The target is a NUDIX domain-containing protein from a Chloroflexota bacterium.

Target sequence: MVIRLPRSGNFTILPAMNAVFYRAAGGIVVRGKEVLVLRKLTKGEWMLPKGKVEDGETLEAAALRETREETGYRNPRVLTNLGTERAEFWLNNRRITRDETYFLMDLMDETRDEFPTHDDAEWDRAIFELHWIPLAEASERLDFEPAREFMRRAAQWLAAHYNHHHGSA

Starting nanobody, numbered sequentially along the chain: QVQLQESGGGLVQAGGSLRLSCAASGSVSSIEITGWYRQAPGKLRELVAAIGRDDRTHYADSVKGRFTISRDNAKNTVYLQMNSLKAEDTAVYYCNALVFSSNTNRSYWGQGTQVTVSS

The predicted pose of the binder on its target:
């Protein structure tokens, strides 16, 4: 997600009074030396699974749910919390503050639902290419800086923990 | 592998109609979503309409009420009926098939067909 304001490029022009706040959570899913990235077909954006945290939902539960919904993999497992980055921007005459949290994940198994299977799925969220790409290439592939930073953190964590931390497939 | 062949594009006067066809061959049973996208010069590609294996449909706001997507399973062909065409509908129209496999979703694109709406 780009952190700059659409019209000004100045993130501190207006105080954050009466700002709309919400939280988003997402997943970086690894398999061996590969990581799962999405390509949205409408604008061709390369991105990670991510969505809004719902009322009463923990950050981890939201990240798992969004990962299942957007990739179809039923059984992601969280390995670690990669942290949270705050974005602030101006939209429709309102100040938006969003916290984005990403979790590093692997798959307990590769069981995957047919896509789309959601009665309530939004088509924009359901129409992705799924790509398993080398972890070393992933940060450069992603179109948004928050996701790139989280991918760099994932790579560092995996290097410290021997890059093959998921069980047998 | 899925191959897609678009047809039906051309020049039409504003207010007119065209029907685009997207014939699929190859591993057609694996197609989960077929969509029509369009790209005008200097613009990003945008979704126009999509139809799922379960016959649910989706339309961009700019075409709702004017365009209809449909499928003929016997012919493995998806259609886009375009009515009340406007100059802003001028674009290359691409068919896309989103295919499930065991480990990935991949899409396949047709070659595109030009639609030009004259005023």
């Amino acid at each position: 997600m780009v952190i700059r304001l659409p019209r000004s490029g100045n993130f501190t022009i207006l105080p954050a009074m009466n700002a709309v706040f919400y939280r988003a959570a997402g997943g970086i899913v690894v398999r061996g030396k590969e990581v799962l990235v999405l390509r949205k077909l409408t604008k061709g954006e390369w991105m990670l699974p991510k969505g809004k945290v719902e009322d009463g939902e923990t950050l981890e539960a939201a990240a798992l749910r969004e990962t299942r919904e957007e990739t179809g993999y039923r059984n992601p497992r969280v390995l670690t919390n990669l942290g949270t980055e705050r974005a602030e921007f101006w939209l429709n005459n309102r100040r938006i503050t969003r916290d984005e949290t990403y979790f590093l994940m692997d798959l307990m198994d590769e069981t995957r639902d047919e896509f789309p299977t959601h009665d309530d799925a939004e088509w924009d969220r359901a129409i992705f290419e799924l790509h398993w790409i080398p972890l070393a290439e992933a940060s450069e592939r992603l179109d948004f800086e928050p996701a790139r930073e989280f991918m760099r953190r994932a790579a560092q964590w995996l290097a410290a923990h021997y890059n093959h931390h998921h069980g047998s497939a | 592998q899925v191959q897609l062949q678009e047809s039906g594009g051309g020049l039409v006067q504003a207010g007119g109609s065209l029907r685009l066809s997207c014939a699929a061959s190859g591993s057609v049973s694996s197609i989960e979503i077929t969509g029509w996208y369009r790209q005008a010069p200097g613009k990003l590609r945008e979704l126009v309409a999509a139809i799922g294996r379960d016959d649910r449909t989706h339309y961009a706001d700019s075409v709702k009420g004017r365009f209809t997507i449909s499928r003929d399973n016997a012919k493995n062909t998806v259609y886009l009926q375009m009515n009340s065409l406007k100059a802003e509908d001028t674009a290359v129209y691409y068919c896309n098939a989103l295919v499930f496999s065991s480990n990935t979703n991949r899409s396949y694109w047709g070659q595109g067909t030009q639609v030009t709406v004259s005023s």

Every structure and effect described here is a computed prediction, with no binding measurements behind it.

## Position 105

What does N105T do in the nanobody's CDR3?

It is predicted to improve binding, and the design becomes the reference. N105 hydrogen-bonds to target R112 and rests against E129 and L130. T105 gives up the R112 and E129 contacts in this model, but keeps the backbone pairing with L130 and adds a hydrogen bond to that backbone. Threonine favors extended chains, which may suit pairing with a target strand. Binder E32 and R53 also gain salt bridges to target R112 and E114, respectively.

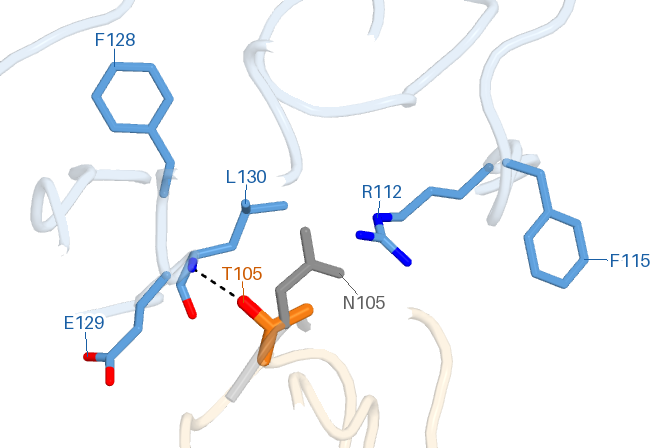
N105T near target R112, E129 and L130, with the old side chain gray, the new one orange and target residues blue. The close-ups each come from a single predicted structure, whose polar contacts are dashed; the text counts only contacts that most of the models share.

## Positions 50 and 51

How do A50G and I51T fare in CDR2?

They are predicted to impair binding sharply, leaving no reliable docking. A50 lies against target W123, and glycine removes its methyl group. I51 has no consistent target contact but may support the fold, so either edit could be responsible.

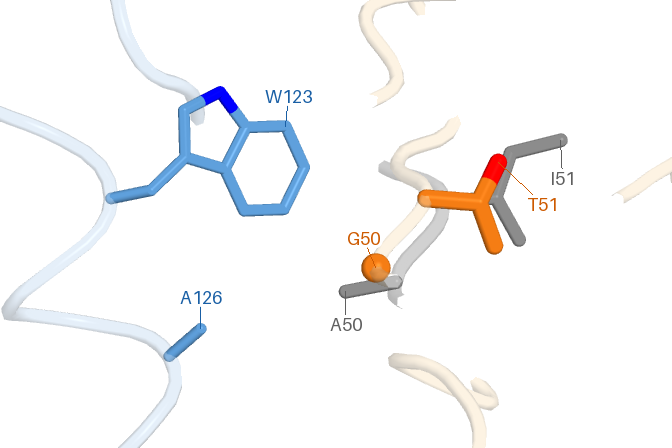
A50G and I51T overlaid on the earlier pose, near target W123 and A126.

## Positions 100 and 103

What happens with F100W and N103D in CDR3?

Binding is predicted to improve, and both edits enter the reference. F100 touches target R112, while the larger W100 spreads across R112, D113, E114 and F115. N103 only grazes target R31 and W132, whereas D103 forms a salt bridge with R31, leans on W132 and makes a backbone hydrogen bond with it. Broader coverage and charge pairing could both help, despite the loss of binder E32's salt bridge.

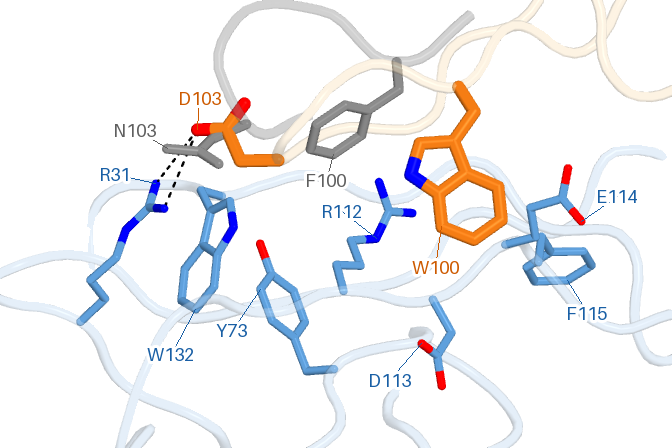
F100W and N103D with target R31, R112 to F115, and W132.

## Positions 105 and 106

What follows from T105Y and R106Q in CDR3?

A large impairment of binding is predicted, with no dependable pose. In the current reference, T105 pairs with target L130 and also contacts R112 and E129. R106 hydrogen-bonds to the L130 backbone and lies along target H131. Tyrosine may crowd this strand, or glutamine may fail to replace arginine's contacts.

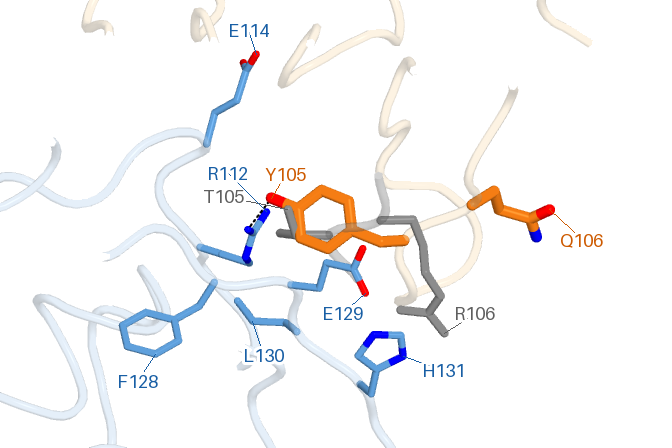
T105Y and R106Q beside target R112, E129, L130 and H131.

## Positions 56 and 101

What is the effect of R56V in CDR2 with S101N in CDR3?

The pair is predicted to impair binding severely, and the placement becomes uncertain. R56 hydrogen-bonds to the backbone of target T117 and H118, which valine's side chain cannot do. S101 makes a backbone hydrogen bond to target R112 that asparagine might disturb.

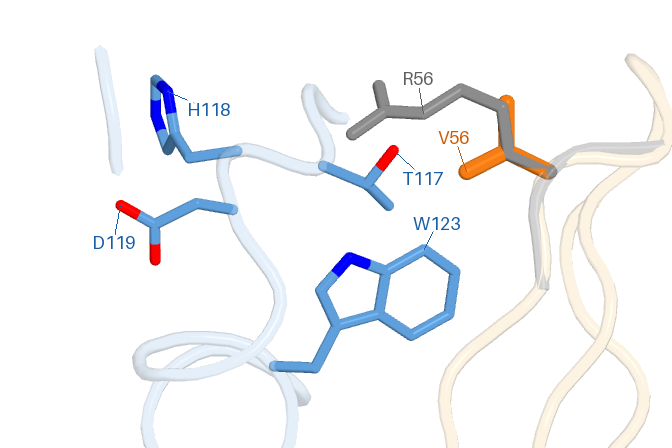
R56V overlaid on the earlier pose, near target T117, H118 and D119.

## Position 56

And R56F on its own?

It too is predicted to impair binding greatly, with no convincing complex. Phenylalanine offers bulk but no hydrogen-bond donor for target T117 and H118. This single edit suggests that arginine's long reach and polar tip matter here.

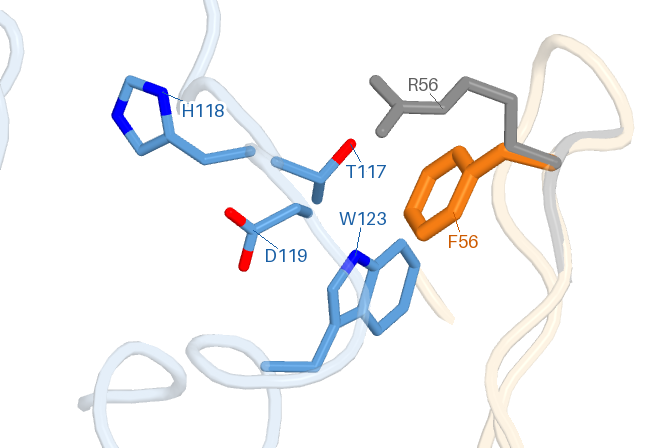
R56F overlaid on the earlier pose, near target T117, H118 and W123.

## Positions 102 and 106

How does CDR3 respond to S102D and R106G?

The design is predicted to impair binding heavily and finds no settled position. S102 only brushes target Y73 and R112, so it has little contact to lose. Glycine removes the side chain lying on target H131 and may loosen the loop, though the edits' effects cannot be separated.

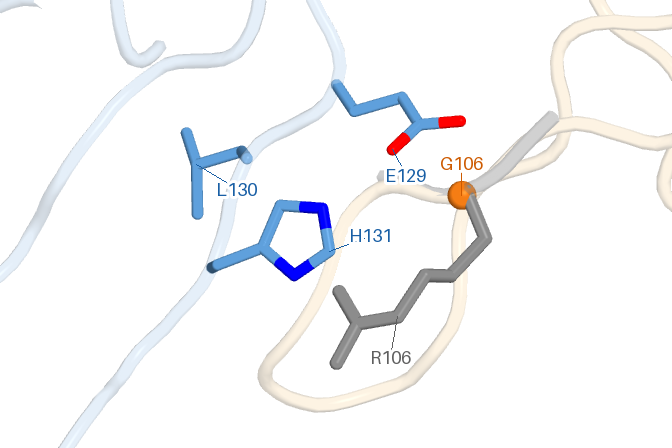
R106G overlaid on the earlier pose, beside target E129, L130 and H131.

## Position 98

What does L98S do at the base of CDR3?

It is predicted to impair binding substantially, and docking becomes unreliable. L98 makes only faint contact with target L41, I127 and F128, hardly enough to explain this. Its hydrophobic bulk may support the loop or shield this nonpolar patch.

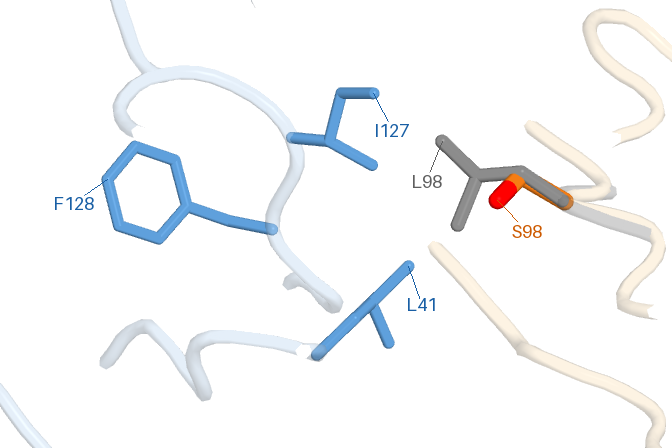
L98S overlaid on the earlier pose, near target L41, I127 and F128.

## Positions 105 and 107

What comes of T105V and S107R in CDR3?

Binding is predicted to be badly impaired, with no trustworthy pose. Valine keeps T105's shape but lacks its hydroxyl, a possible partner for target R112. S107 hydrogen-bonds to target E129 through both backbone and side chain. Arginine could complement that glutamate's charge, but may be too long for so close a fit.

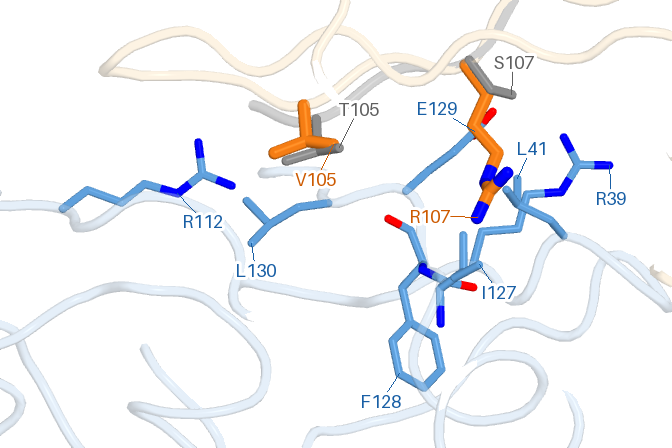
T105V and S107R overlaid on the earlier pose, near target L41, R112, E129 and L130.

## Revisiting 102 and 106

How do the tyrosines of S102Y and R106Y fare?

They are predicted to impair binding markedly, leaving the complex ill-defined. Y102 adds bulk where serine skims target Y73 and R112, and Y106 replaces the arginine along target H131. R106 replacements fare poorly throughout, but always alongside another edit, so arginine's importance remains an inference.

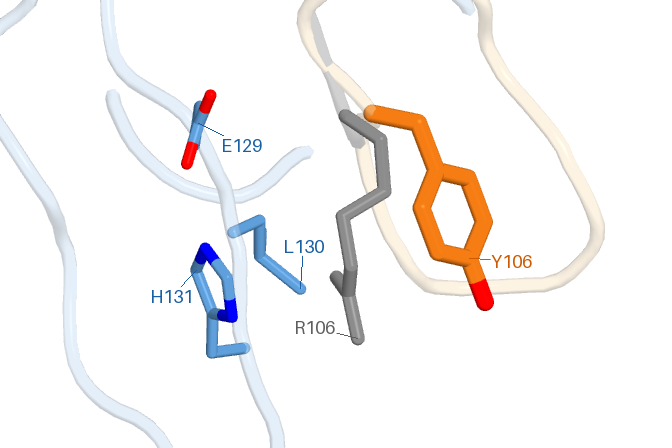
R106Y overlaid on the earlier pose, beside target E129, L130 and H131.

## Positions 98 and 105

What about L98R with T105N in CDR3?

A steep impairment of binding is predicted, without a credible docking. T105N reverses the earlier favorable edit beside target L130, while L98R puts a charge near target L41, I127 and F128. Since the starting design docks with N105, and L98S alone is damaging, losing leucine is the likelier main cause.

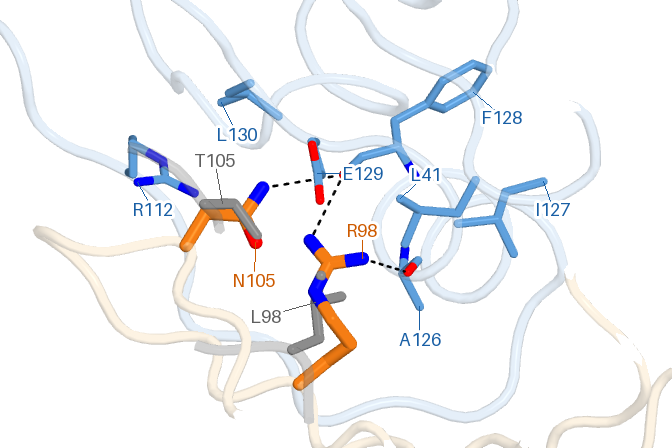
L98R and T105N with target L41, R112, and I127 to L130.

## Position 101

What does S101K do in CDR3?

This edit is predicted to impair binding drastically, and no clear pose emerges. S101 reaches target R112 through its backbone, which lysine shares, so the contacts offer little explanation. A long side chain may disturb the loop's shape.

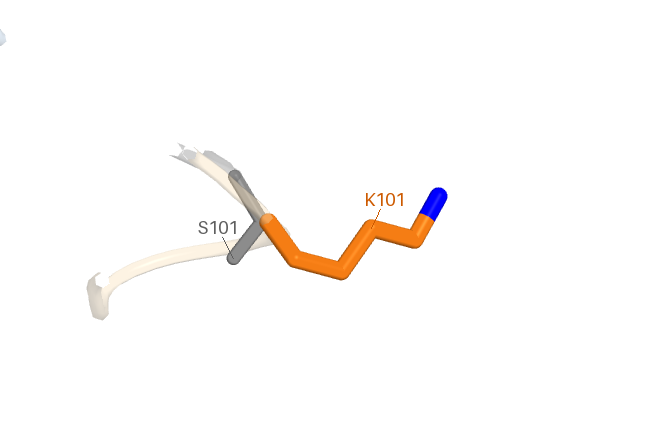
S101K overlaid on the earlier pose, with no target residue close enough to draw.

## Positions 52 and 102

What happens with G52K in CDR2 and S102P in CDR3?

Together they are predicted to improve binding, and both are carried forward. G52 scarcely reaches target W123, whereas lysine rests against it. P102, like serine, only grazes target Y73 and R112, but may stiffen the loop. Binder W100 also gains a hydrogen bond to the target's D113 backbone, while binder D103 loses its packing against target W132 and sits near the like-charged E110.

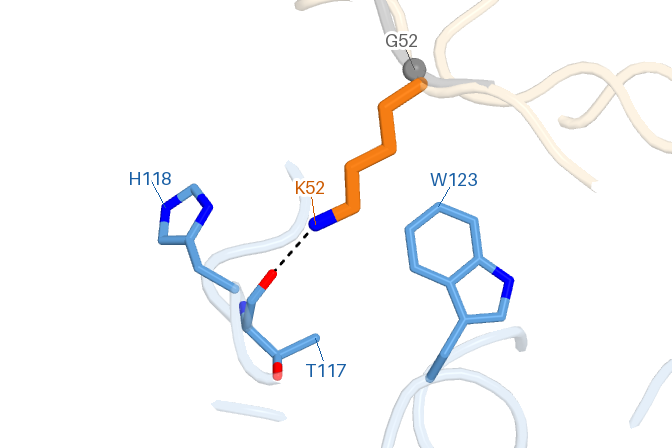
G52K beside target T117, H118 and W123.

## Revisiting 101

How does S101I compare with serine in CDR3?

It is predicted to impair binding strongly. The backbone hydrogen bond to target R112 survives, but binder T105 loses contact with target E129, and binder R106 loses a hydrogen bond to target H131. Binder T104 gains one to the target's L130 backbone. These modest shifts only partly explain the result, although every larger residue tried at 101 fits a need for a small side chain.

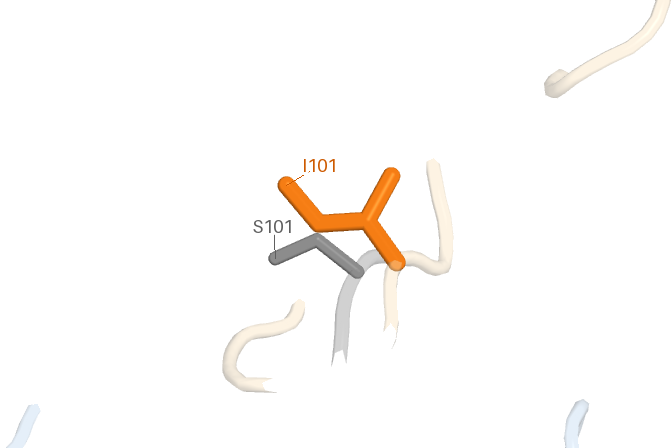
S101I, with no target residue close enough to draw.

## Positions 54 and 107

What do D54P in CDR2 and S107N in CDR3 bring?

They are predicted to impair binding considerably, and the pose is left in doubt. D54 has no lasting target contact, but proline could distort its loop. Asparagine may be too large to reproduce S107's hydrogen bonds with target E129. Neither edit is tested alone.

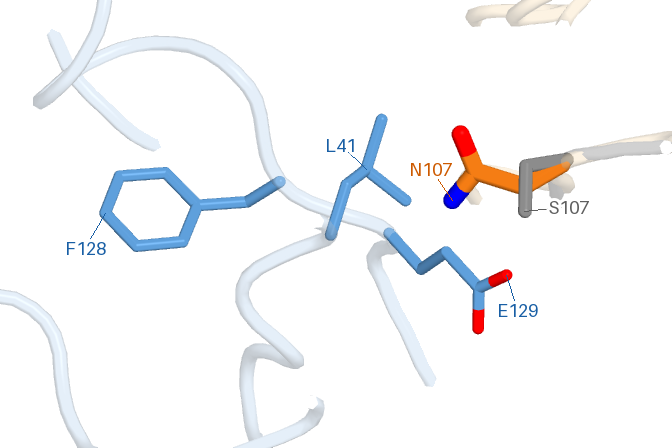
S107N overlaid on the earlier pose, near target L41, F128 and E129.

## Positions 52 and 58

What is the result of K52S and H58K in CDR2?

Binding is predicted to improve, making this design the reference. S52 keeps lysine's contact with target W123 and adds F115. H58 simply rests on W123, while K58 also lies against target D124 and hydrogen-bonds to the backbone of W123 and R125. Lysine's reach plausibly helps, though the credit cannot be divided. Binder L98 also settles against target I127.

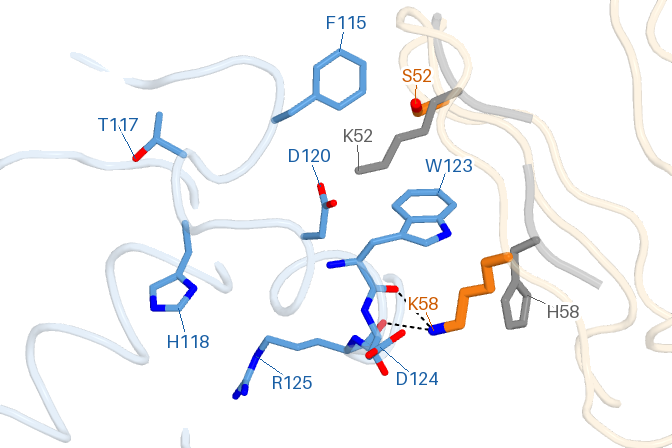
K52S and H58K with target F115, W123, D124 and R125.

## Position 103

What does D103E do in CDR3?

Although it keeps the charge, it is predicted to impair binding sharply. The salt bridge to target R31 disappears, and E103 only brushes target Y73, R112 and W132. The pose shifts, costing binder L44 its contact with target K43 and binder R106 its hydrogen bond to target H131. The extra carbon probably misplaces the carboxylate.

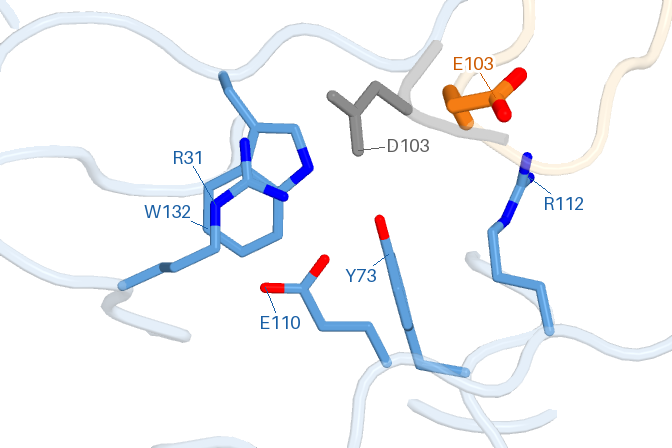
D103E among target R31, Y73, E110, R112 and W132.

## Revisiting 103

And what about D103M?

Methionine is predicted to impair binding, though less than glutamate. It avoids the like charge of target E110, lies against R31 and makes a backbone hydrogen bond to W132, but cannot form the salt bridge. Binder S52 also loses contact with target W123. Aspartate appears to offer the most suitable length and charge.

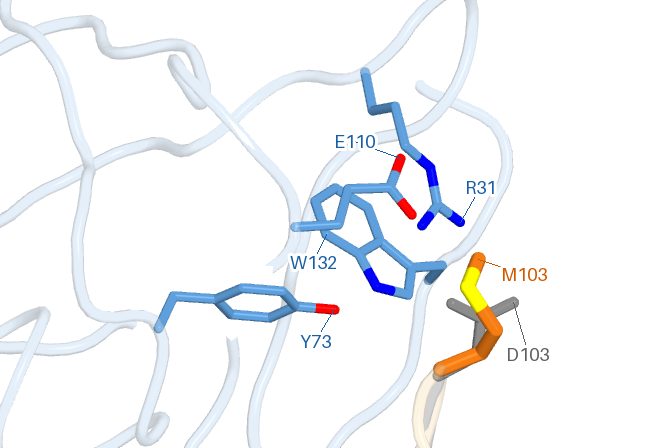
D103M among target R31, Y73, E110 and W132.

## The resulting design

The best design carries G52S, H58K, F100W, S102P, N103D and N105T. It is predicted to improve binding greatly over the start, with a confidently modelled interface.

Final sequence: QVQLQESGGGLVQAGGSLRLSCAASGSVSSIEITGWYRQAPGKLRELVAAISRDDRTKYADSVKGRFTISRDNAKNTVYLQMNSLKAEDTAVYYCNALVWSPDTTRSYWGQGTQVTVSS

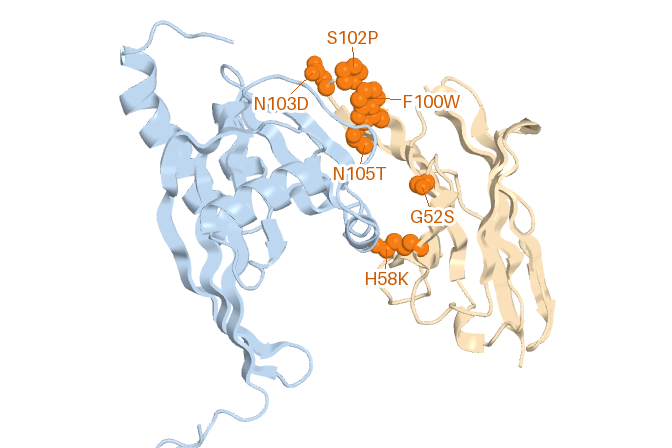
The final complex, with the target pale blue, the binder pale orange and side chains that differ from the start as orange spheres.

The predictions favor a CDR3 that follows the target's E129 to H131 strand, with small hydroxyl residues at binder 105 and 107 and arginine at 106. They also favor a broad aromatic at binder 100 over target R112 to E114, serine at 101, a short acid at 103 facing target R31, and leucine at 98 beside target I127. Proline is accommodated at 102.

Around target F115 and W123, the favored binder residues are a hydrophobic I33, small A50 and S52, and long, basic R56 and K58 that can reach the target's backbone. Single edits argue most directly against serine at 98, phenylalanine at 56, larger residues at 101, and glutamate or methionine at 103. Paired edits suggest, less certainly, avoiding bulk at 105 and 107 and leaving A50, I51, D54 and R106 in place.